The starting design was a nanobody that sat with its CDR2, its CDR3 and part of its framework against a largely helical target, an antitoxin Xre/MbcA/ParS-like toxin-binding domain-containing protein from Pseudoalteromonas. None of these binders was made or tested; all structures and binding effects were computed.

Target: MSQEQDAWEKFLSLCQKGFISCTFSDELTEVCGGDANVASVVYYHNKDNALKWMRSKVPALKDKTPAFCARSDMPLLKTVLMSFPC

Starting design: EVQLVESGGGLVQPGGSLRLSCAASGYTSSISAYGWYRQAPGKGREFVAAIYEEDITFYADSVKGRFTISRDNSKNTVYLQMNSLRAEDTAVYYCAATLYGLPGLAYWGQGTQVTVSS

Backbone model:
């Protein structure tokens, strides 16, 4: 729906502004399957812990790593990135 | 430390409305997002809505068009306006907040009961 797409685009814009200051953006983007937009969202939530988070098992991802989900289940990863941890 | 206190729950008939409030105190300047979750009897906790900076909002499909999350930063309070309530909305509703840079850590309120029944 266009309202969901608008919210996602606004959130990406916010995250992209913050991503400018990320000193490890190329590495994070690679770990996010080459998707810089996803990387910017991961950085928004995690800041300097972003690479560690991408490589850690996450209960909300059924104990998979975000890096694994970036390759195999991007929809699940995006859903978790839009929700609070739980 | 952040403390969250929910209010506004109660008993309402189907089709009715309720507004939940969640007052935050403590280190509120570090809060990156607020959200609402709910837990119905015998079920797991379910995402309802979240609000981020610049009032960017997300909703579960089951509540889109009926629920609205909002906040008043001058009062450190987040709201959930619930319209067109249905029996399946019956649950304990929890307010949550997460902090910048701490993605596995959320602060939770104690919850407020919402019951939708004839």
């Amino acid at each position: 729906m266009s309202q969901e797409q608008d919210a996602w685009e606004k959130f990406l814009s916010l995250c992209q502004k913050g991503f400018i200051s990320c000193t490890f953006s190329d590495e994070l983007t690679e770990v996010c399957g080459g998707d810089a937009n996803v990387a910017s969202v991961v950085y928004y939530h995690n800041k300097d812990n972003a690479l560690k988070w991408m490589r850690s098992k996450v209960p909300a991802l059924k104990d998979k790593t975000p890096a694994f989900c970036a390759r195999s289940d991007m929809p699940l990863l995006k859903t978790v990135l839009m929700s609070f941890p739980c | 430390e952040v403390q969250l206190v929910e209010s506004g729950g109660g008993l309402v008939q189907p089709g009715g409305s309720l507004r939940l409030s969640c007052a935050a105190s403590g280190y509120t300047s570090s809060i990156s997002a607020y959200g609402w979750y709910r837990q119905a009897p015998g079920k797991g906790r379910e995402f309802v809505a979240a609000i981020y900076e610049e009032d960017i909002t997300f909703y579960a499909d089951s509540v889109k068009g009926r629920f609205t999350i909002s906040r008043d930063n001058s009062k450190n309070t987040v709201y959930l306006q619930m319209n067109s309530l249905r029996a399946e909305d019956t649950a304990v509703y929890y307010c949550a907040a997460t902090l910048y840079g701490l993605p596995g850590l959320a602060y939770w309120g104690q919850g407020t009961q919402v019951t939708v029944s004839s």

Numbering was sequential along each chain, with no antibody scheme. The binder's Ala33, Tyr37, Ala96 and Thr98 gathered around Phe84 in the target's C-terminal tail. CDR2 lay across the target's first helix and its Tyr44 and His45, while CDR3 reached Asn46 and Trp53. Every edit below was in the binder, and the residues it touched were the target's.

The first mutant combined Ala33Tyr, Tyr34Val, Phe58Trp and Gly101Asp. Ala33 had packed on Phe84, which Tyr34 grazed; Phe58 had covered Ala7, Trp8, Phe11 and Met82; Gly101 had brushed His45 and Asn46. The predicted effect on binding was detrimental. No reliable pose emerged, possibly because three contact positions grew at once. The starting design remained the parent sequence.

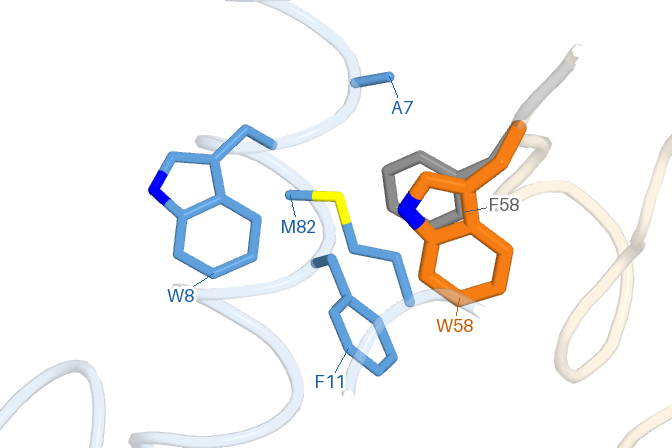
Phe58Trp overlaid on the parent pose near Ala7, Trp8, Phe11 and Met82, with the old side chain gray, the new one orange and target residues blue. The close-ups each come from a single predicted structure, whose polar contacts are dashed; some don't hold up in repeat predictions, and the text doesn't count them.

Next came Tyr52Phe, Phe58Lys and Pro103Phe. In CDR2, Tyr52 had rested on Phe11, Tyr44 and His45, and Phe58 on the first helix; in CDR3, Pro103 had met Asn46 and Trp53. Modelled binding worsened. The complex was uncertain, perhaps because lysine put a charge on a nonpolar patch.

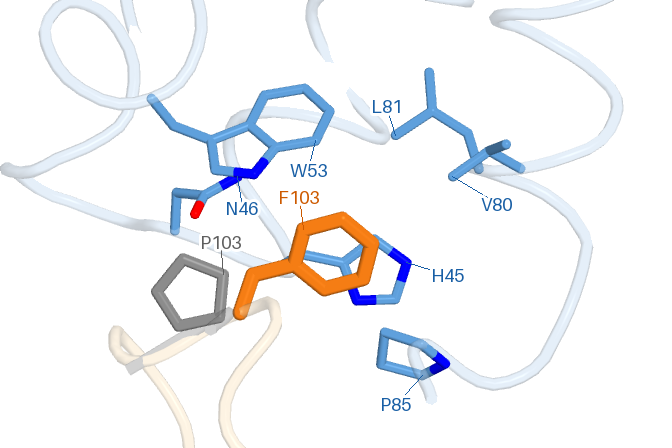
Pro103Phe near the target's Asn46, Trp53 and Leu81.

Gly35Glu, Tyr52Gly and Gly101Asn changed the ring beside Phe11 and two glycines that grazed Phe84 and His45, respectively. According to the model, they likely diminished binding. The binder could not be placed reliably. Removing the ring may have left a cavity, and glutamate would suit Phe84 poorly.

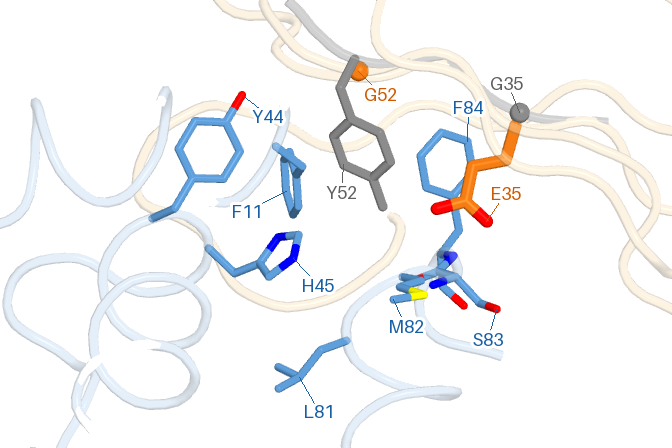
Tyr52Gly and Gly35Glu overlaid on the parent pose near Phe11, Tyr44 and Phe84.

Tyr52Asn, Phe58Glu and Leu102Ile replaced both rings flanking Phe11 and a CDR3 leucine with no steady contact. They were expected to weaken binding. No firm pose resulted; smaller polar groups were probably poor partners for an aromatic surface.

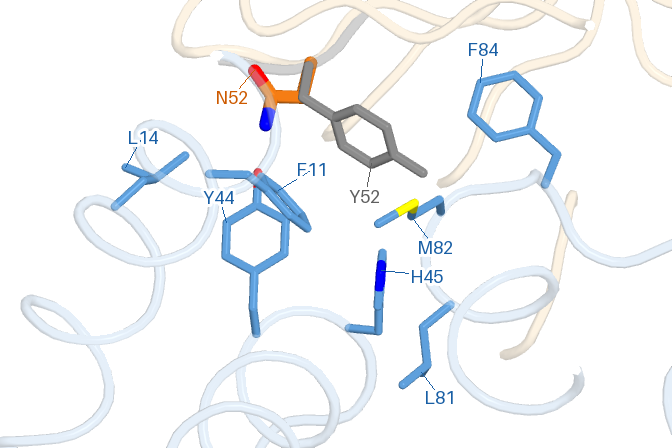
Tyr52Asn overlaid on the parent pose near Phe11, Tyr44 and His45.

Gly35Thr, Tyr52Leu and Leu102Lys altered the glycine near Phe84, the ring on Tyr44 and His45, and the same free leucine. The predicted direction of binding was downward. The pose was unresolved. Leucine kept position 52 hydrophobic but may have lacked the flat face needed among rings.

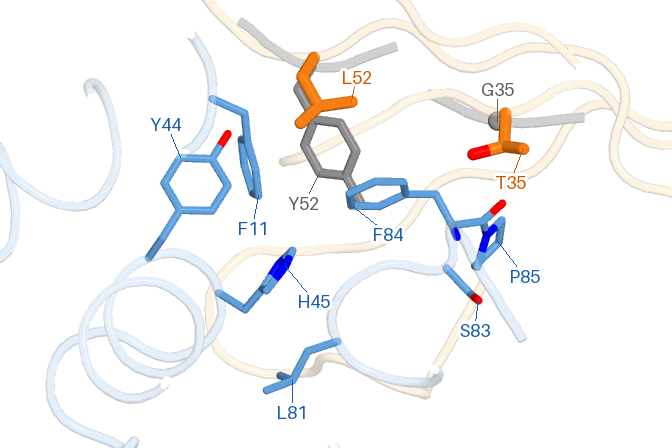
Tyr52Leu and Gly35Thr near the target's Phe11, Tyr44 and Phe84.

Ser32Tyr, Tyr52Phe and Glu54Gly followed. Ser32 in CDR1 had skimmed Tyr44, Tyr52 had packed against it, and Glu54 had lightly touched Leu14 and Lys17. The computed effect was detrimental, again without a dependable pose. Losing the hydroxyl at 52 or the charge near Lys17 could have mattered, but neither was isolated.

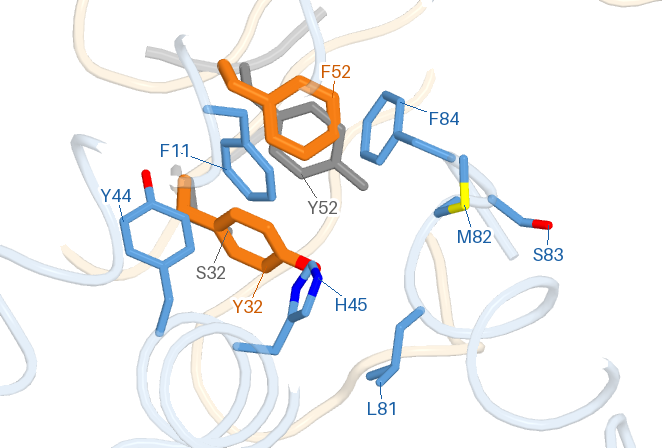
Tyr52Phe and Ser32Tyr near the target's Phe11, Tyr44 and His45.

Ala96Leu, Tyr100Asp, Leu102Gln and Pro103Trp all lay in CDR3. Ala96 had packed on Phe84, Tyr100 had grazed Tyr44, Leu102 had been free, and Pro103 had touched Asn46 and Trp53. Predicted binding improved, and this mutant became the parent sequence.

Trp103 packed on His45, Asn46, Trp53, Leu81 and Pro85 and made a backbone-to-backbone hydrogen bond with His45. Asp100 formed a salt bridge with Lys47, Leu96 stayed on Phe84, and Gln102 brushed His45. Elsewhere, the binder's Ala50 reached Phe84 and its Tyr52 hydrogen-bonded to the Ser83 backbone. The broad indole probably filled space that proline left open, with the charge pair adding support, though the edits shared the credit.

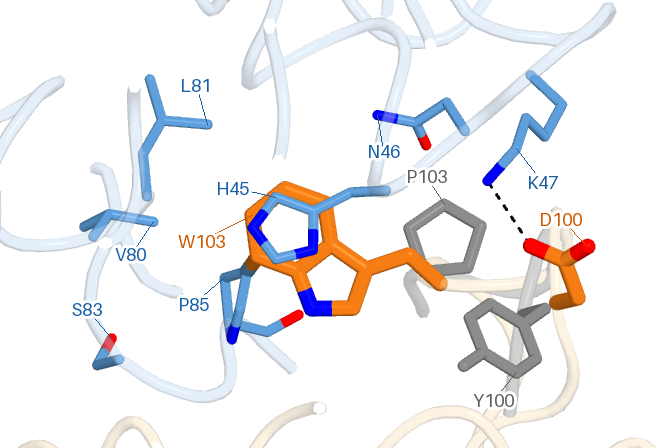
Pro103Trp and Tyr100Asp near the target's His45, Lys47, Leu81 and Pro85.

Ser32Ala, Tyr52Arg, Ile56Leu and Phe58Tyr came next. Ser32 had skimmed Tyr44, the other three had all packed on Phe11, and Ile56 had also touched Lys10 and Leu14. From the model, they likely diminished binding greatly. No trustworthy pose remained, plausibly because arginine brought charge into an aromatic cluster.

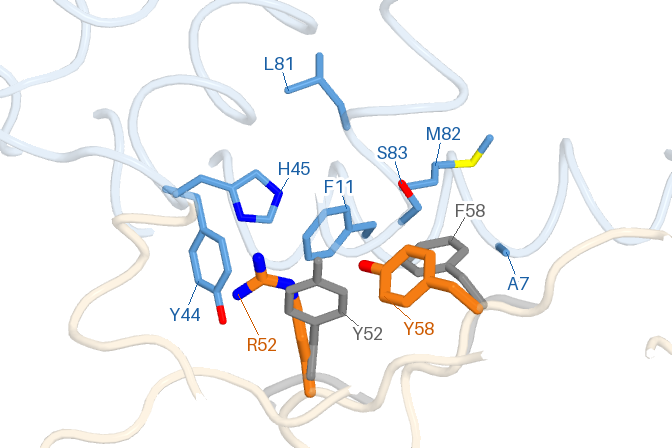
Tyr52Arg and Phe58Tyr overlaid on the parent pose near Ala7, Phe11 and Tyr44.

Ser32Tyr, Ile56Val and Thr98Leu changed the light contact with Tyr44, the packing on Lys10, Phe11 and Leu14, and a contact with Phe84, respectively. They were expected to improve binding greatly, and were carried into the parent sequence.

Tyr32 packed on Tyr44 and His45 and hydrogen-bonded to His45. Leu98 spanned Phe84 and Pro85, while Val56 kept Lys10 and Phe11 but left Leu14. The binder's Tyr37, Tyr52 and Phe58 gained packing on Cys86, Phe84 and Trp8, respectively. Its Phe47 left Ser83, and Tyr37 and Tyr52 lost their hydrogen bonds to the tail's backbone. Broader packing apparently outweighed those losses. Ser32Tyr had earlier appeared in a weaker mutant, so its companions probably mattered.

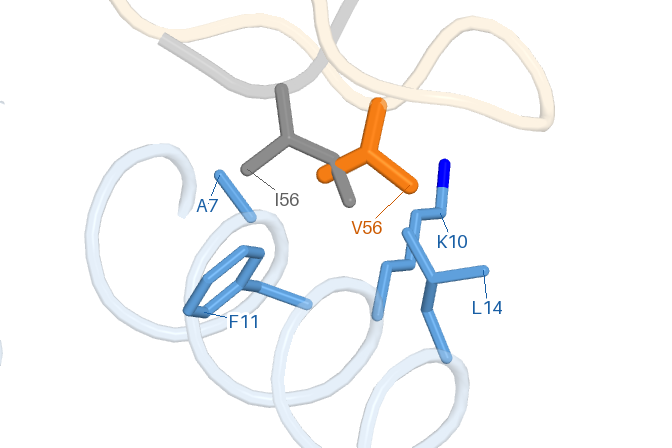
Ile56Val near the target's Lys10, Phe11 and Leu14.

Tyr32Val, Tyr52Arg and Thr57Ile replaced both tyrosines on Tyr44 and His45, plus a threonine that grazed Ala7. Predicted binding went sharply downward. The placement was uncertain, probably because that target pair lost two aromatic partners together.

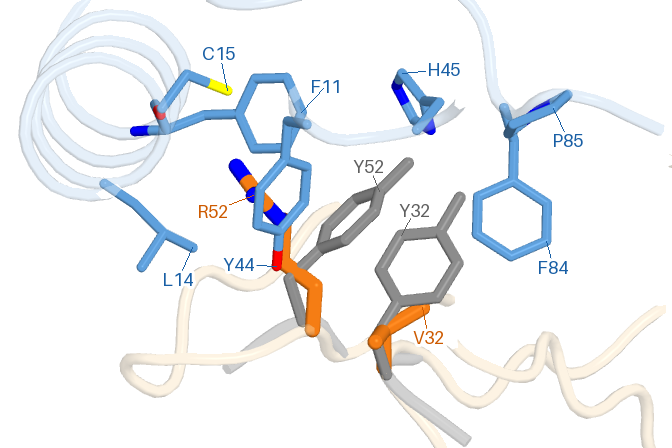
Tyr52Arg and Tyr32Val overlaid on the parent pose near Phe11, Tyr44 and His45.

Tyr32Ser, Phe58Ile and Trp103Phe changed three rings: one on Tyr44 and His45, one on Ala7, Trp8 and Phe11, and one on His45, Trp53, Val80, Leu81 and Pro85. The modelled effect was strongly detrimental. Phe103 kept tryptophan's partners, and the binder's Ala33 and Tyr37 regained contacts with Phe84. However, Ser32 only skimmed Tyr44, and Ile58 only Ala7 and Met82, so those two positions were the likelier causes.

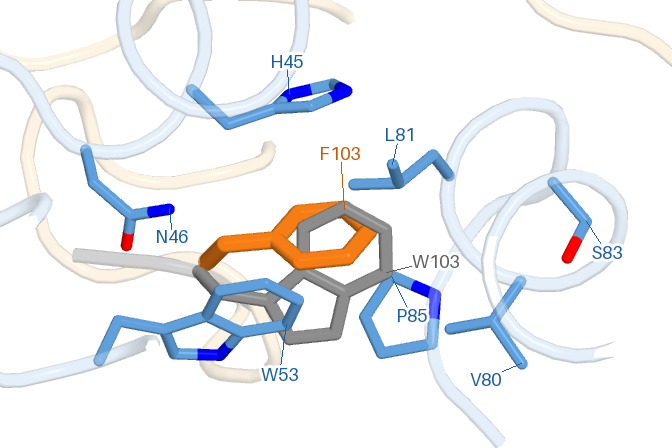
Trp103Phe near the target's His45, Trp53, Leu81 and Pro85.

Tyr34Ser, Gly35Trp and Glu54Ile altered two CDR1 residues that grazed Phe84 and a glutamate that now packed on Leu14 and paired with Lys17. Computed binding worsened greatly, with no settled pose. Tryptophan may have crowded the tail, and isoleucine could not make the salt bridge.

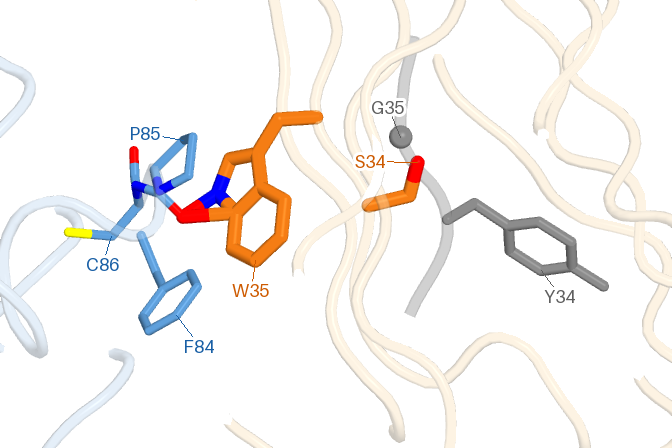
Gly35Trp and Tyr34Ser near the target's Phe84, Pro85 and Cys86.

Tyr34Ile, Tyr52Leu and Trp103Gln replaced a light contact with Phe84 and two rings that packed on His45 and its surroundings. By the model's account, they likely diminished binding severely. The complex was ill defined; polar glutamine probably matched Trp53, Val80 and Leu81 poorly.

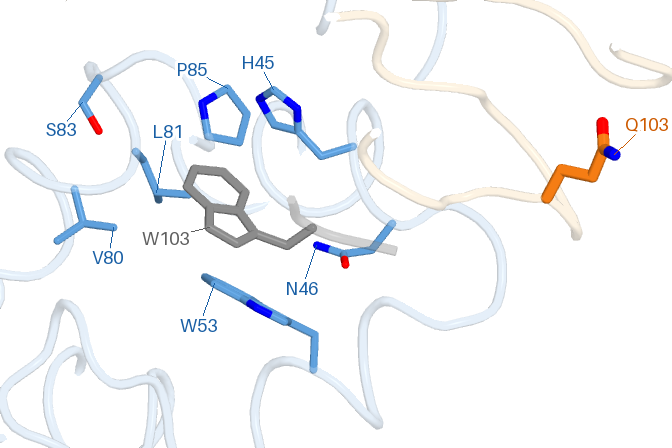
Trp103Gln overlaid on the parent pose near Trp53, Val80 and Leu81.

Phe58Met, Leu96Phe and Gly101Thr followed. Phe58 had covered Ala7, Trp8 and Phe11, Leu96 had packed on Phe84 and Cys86, and the Gly101 backbone had hydrogen-bonded to His45 and Asn49. The edits were expected to weaken binding greatly.

The pose shifted. Met58 lost Ala7, Phe96 moved to Pro85, and Thr101 made no steady contact. The binder's Tyr37 gained a hydrogen bond to the Ser83 backbone, but its Tyr32 and Trp103 left His45, and Trp103 lost a backbone hydrogen bond to Asn46. Added bulk at 96 or 101 may have displaced CDR3.

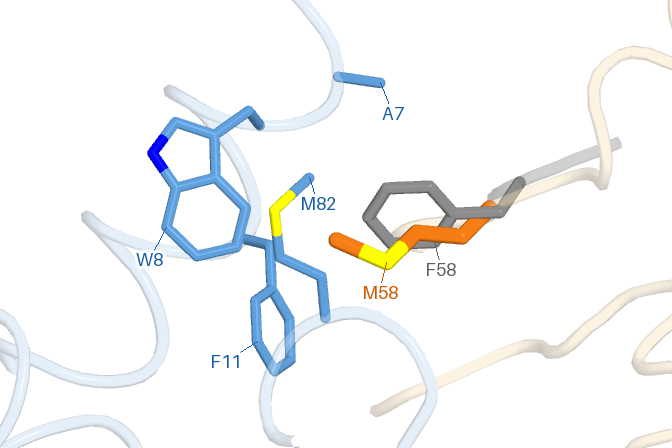
Phe58Met near the target's Ala7, Trp8 and Phe11.

Glu54Gln, Leu98Val and Trp103Gln changed the partners of Lys17, of Phe84 and Pro85, and of the Trp53 patch, respectively. The predicted direction was steeply downward. No pose was dependable, plausibly because a charge pair and nonpolar bulk disappeared together.

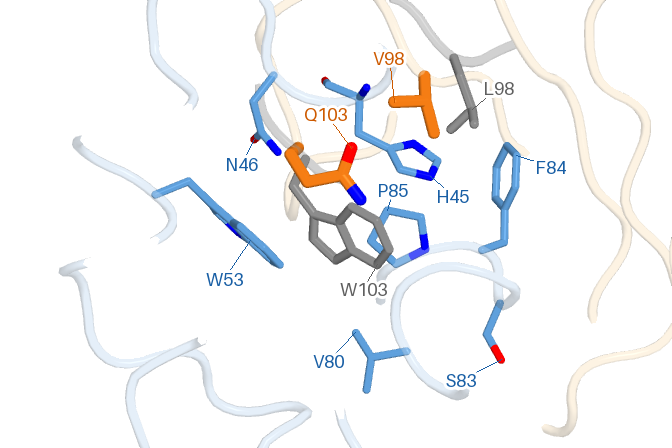
Trp103Gln and Leu98Val near the target's Trp53, Phe84 and Pro85.

Tyr52Met, Leu98Phe and Gly104Tyr surrounded the tail: Tyr52 and Leu98 had packed on Phe84, and Gly104 had brushed Pro85 and Cys86. Their computed effect was highly detrimental. The pose was unclear; two new rings may have crowded the tail while position 52 lost its own.

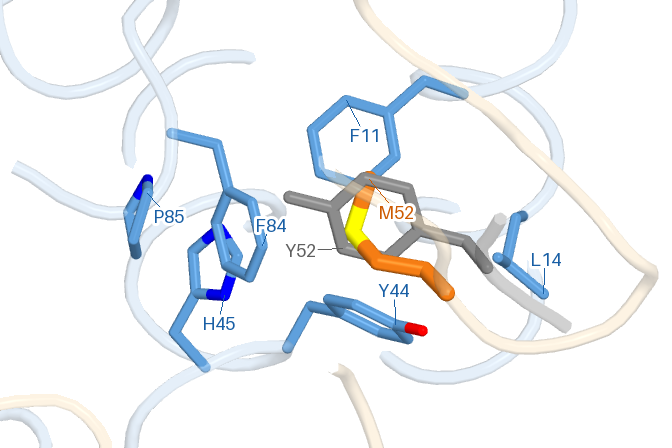
Tyr52Met near the target's Phe11, Tyr44, His45 and Phe84.

Tyr52Arg, Leu96Ile, Asp100Tyr and Gly101Ser altered two contacts with Phe84, the salt bridge to Lys47, and the glycine bonded to His45 and Asn49. Modelled binding worsened markedly, with no credible placement. Arginine again replaced the central ring, and the lost charge pair may have compounded this.

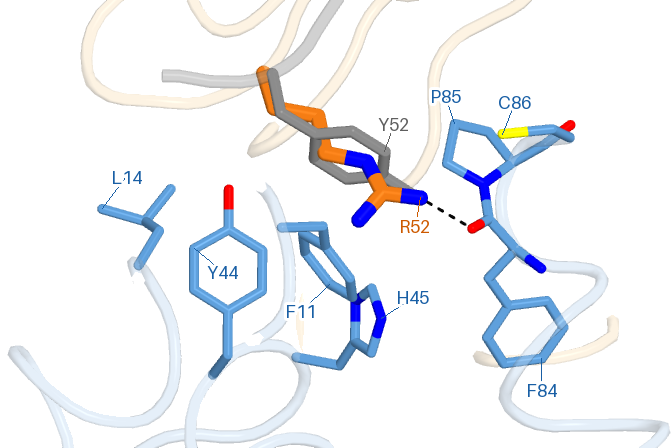
Tyr52Arg near the target's Phe11, Tyr44, His45 and Phe84.

Tyr52Thr, Phe58Tyr and Gly104Leu changed both rings on Phe11 and the glycine beside Pro85 and Cys86. The model suggested that they diminished binding greatly. No pose stood out. Threonine was probably too short to span tyrosine's partners, leaving the milder edit at 58 hard to judge.

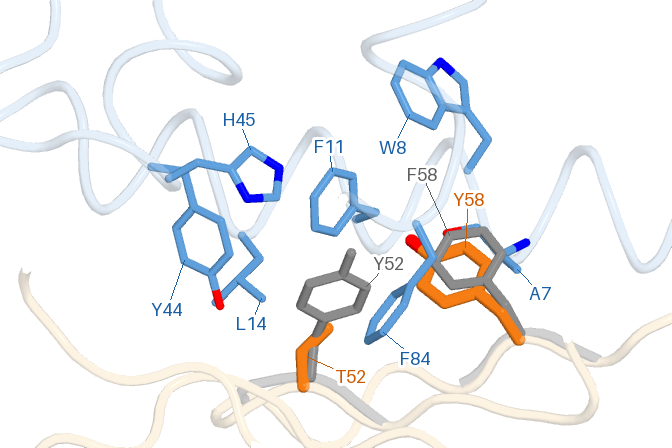
Tyr52Thr and Phe58Tyr overlaid on the parent pose near Trp8, Phe11 and Tyr44.

Tyr32Ser, Ala33Ser, Glu53Asp and Asp100Ser came next. Tyr32 had held Tyr44 and His45, Ala33 no longer had a steady contact, Glu53 had touched Leu14 and Tyr44, and Asp100 had paired with Lys47. They were expected to weaken binding greatly. Asp53 kept Leu14 and a hydrogen bond to Tyr44, though not its packing there. The serines made only glancing contacts, so losing the ring at 32 and the salt bridge probably mattered most.

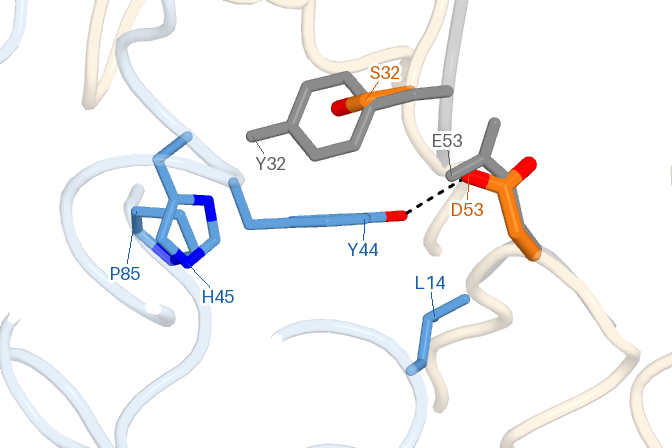
Glu53Asp and Tyr32Ser near the target's Leu14, Tyr44 and His45.

The best design carried Ser32Tyr, Ile56Val, Ala96Leu, Thr98Leu, Tyr100Asp, Leu102Gln and Pro103Trp. It was predicted to bind far better than the start, with a confidently modelled interface.

Final design: EVQLVESGGGLVQPGGSLRLSCAASGYTSSIYAYGWYRQAPGKGREFVAAIYEEDVTFYADSVKGRFTISRDNSKNTVYLQMNSLRAEDTAVYYCLALLDGQWGLAYWGQGTQVTVSS

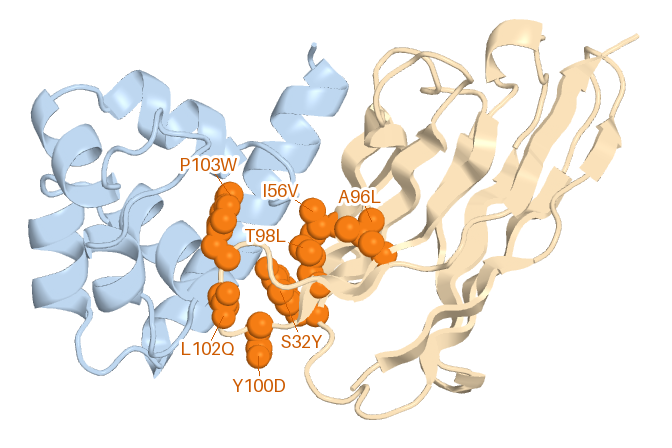
The final complex, with the target pale blue, the binder pale orange and side chains that differ from the start as orange spheres.

The predictions favored aromatic side chains against this target's own rings: binder Tyr32 and Tyr52 on Tyr44 and His45, Phe58 on Trp8 and Phe11, and Trp103 against Trp53, Val80, Leu81 and Pro85. They favored binder leucines at 96 and 98, with Tyr37, Phe47 and Ala50, around the target's Phe84, and a compact hydrophobe at 56. Acidic binder residues at 54 and 100 suited the target's Lys17 and Lys47, and glycine at 101 suited a close backbone approach to His45.

The changes to avoid appeared to be replacing the binder's Tyr52 or Phe58, shrinking its Tyr32, making position 103 polar, removing either salt bridge, and enlarging its glycines at 35, 101 or 104. Because edits always came in groups, each preference remained an inference.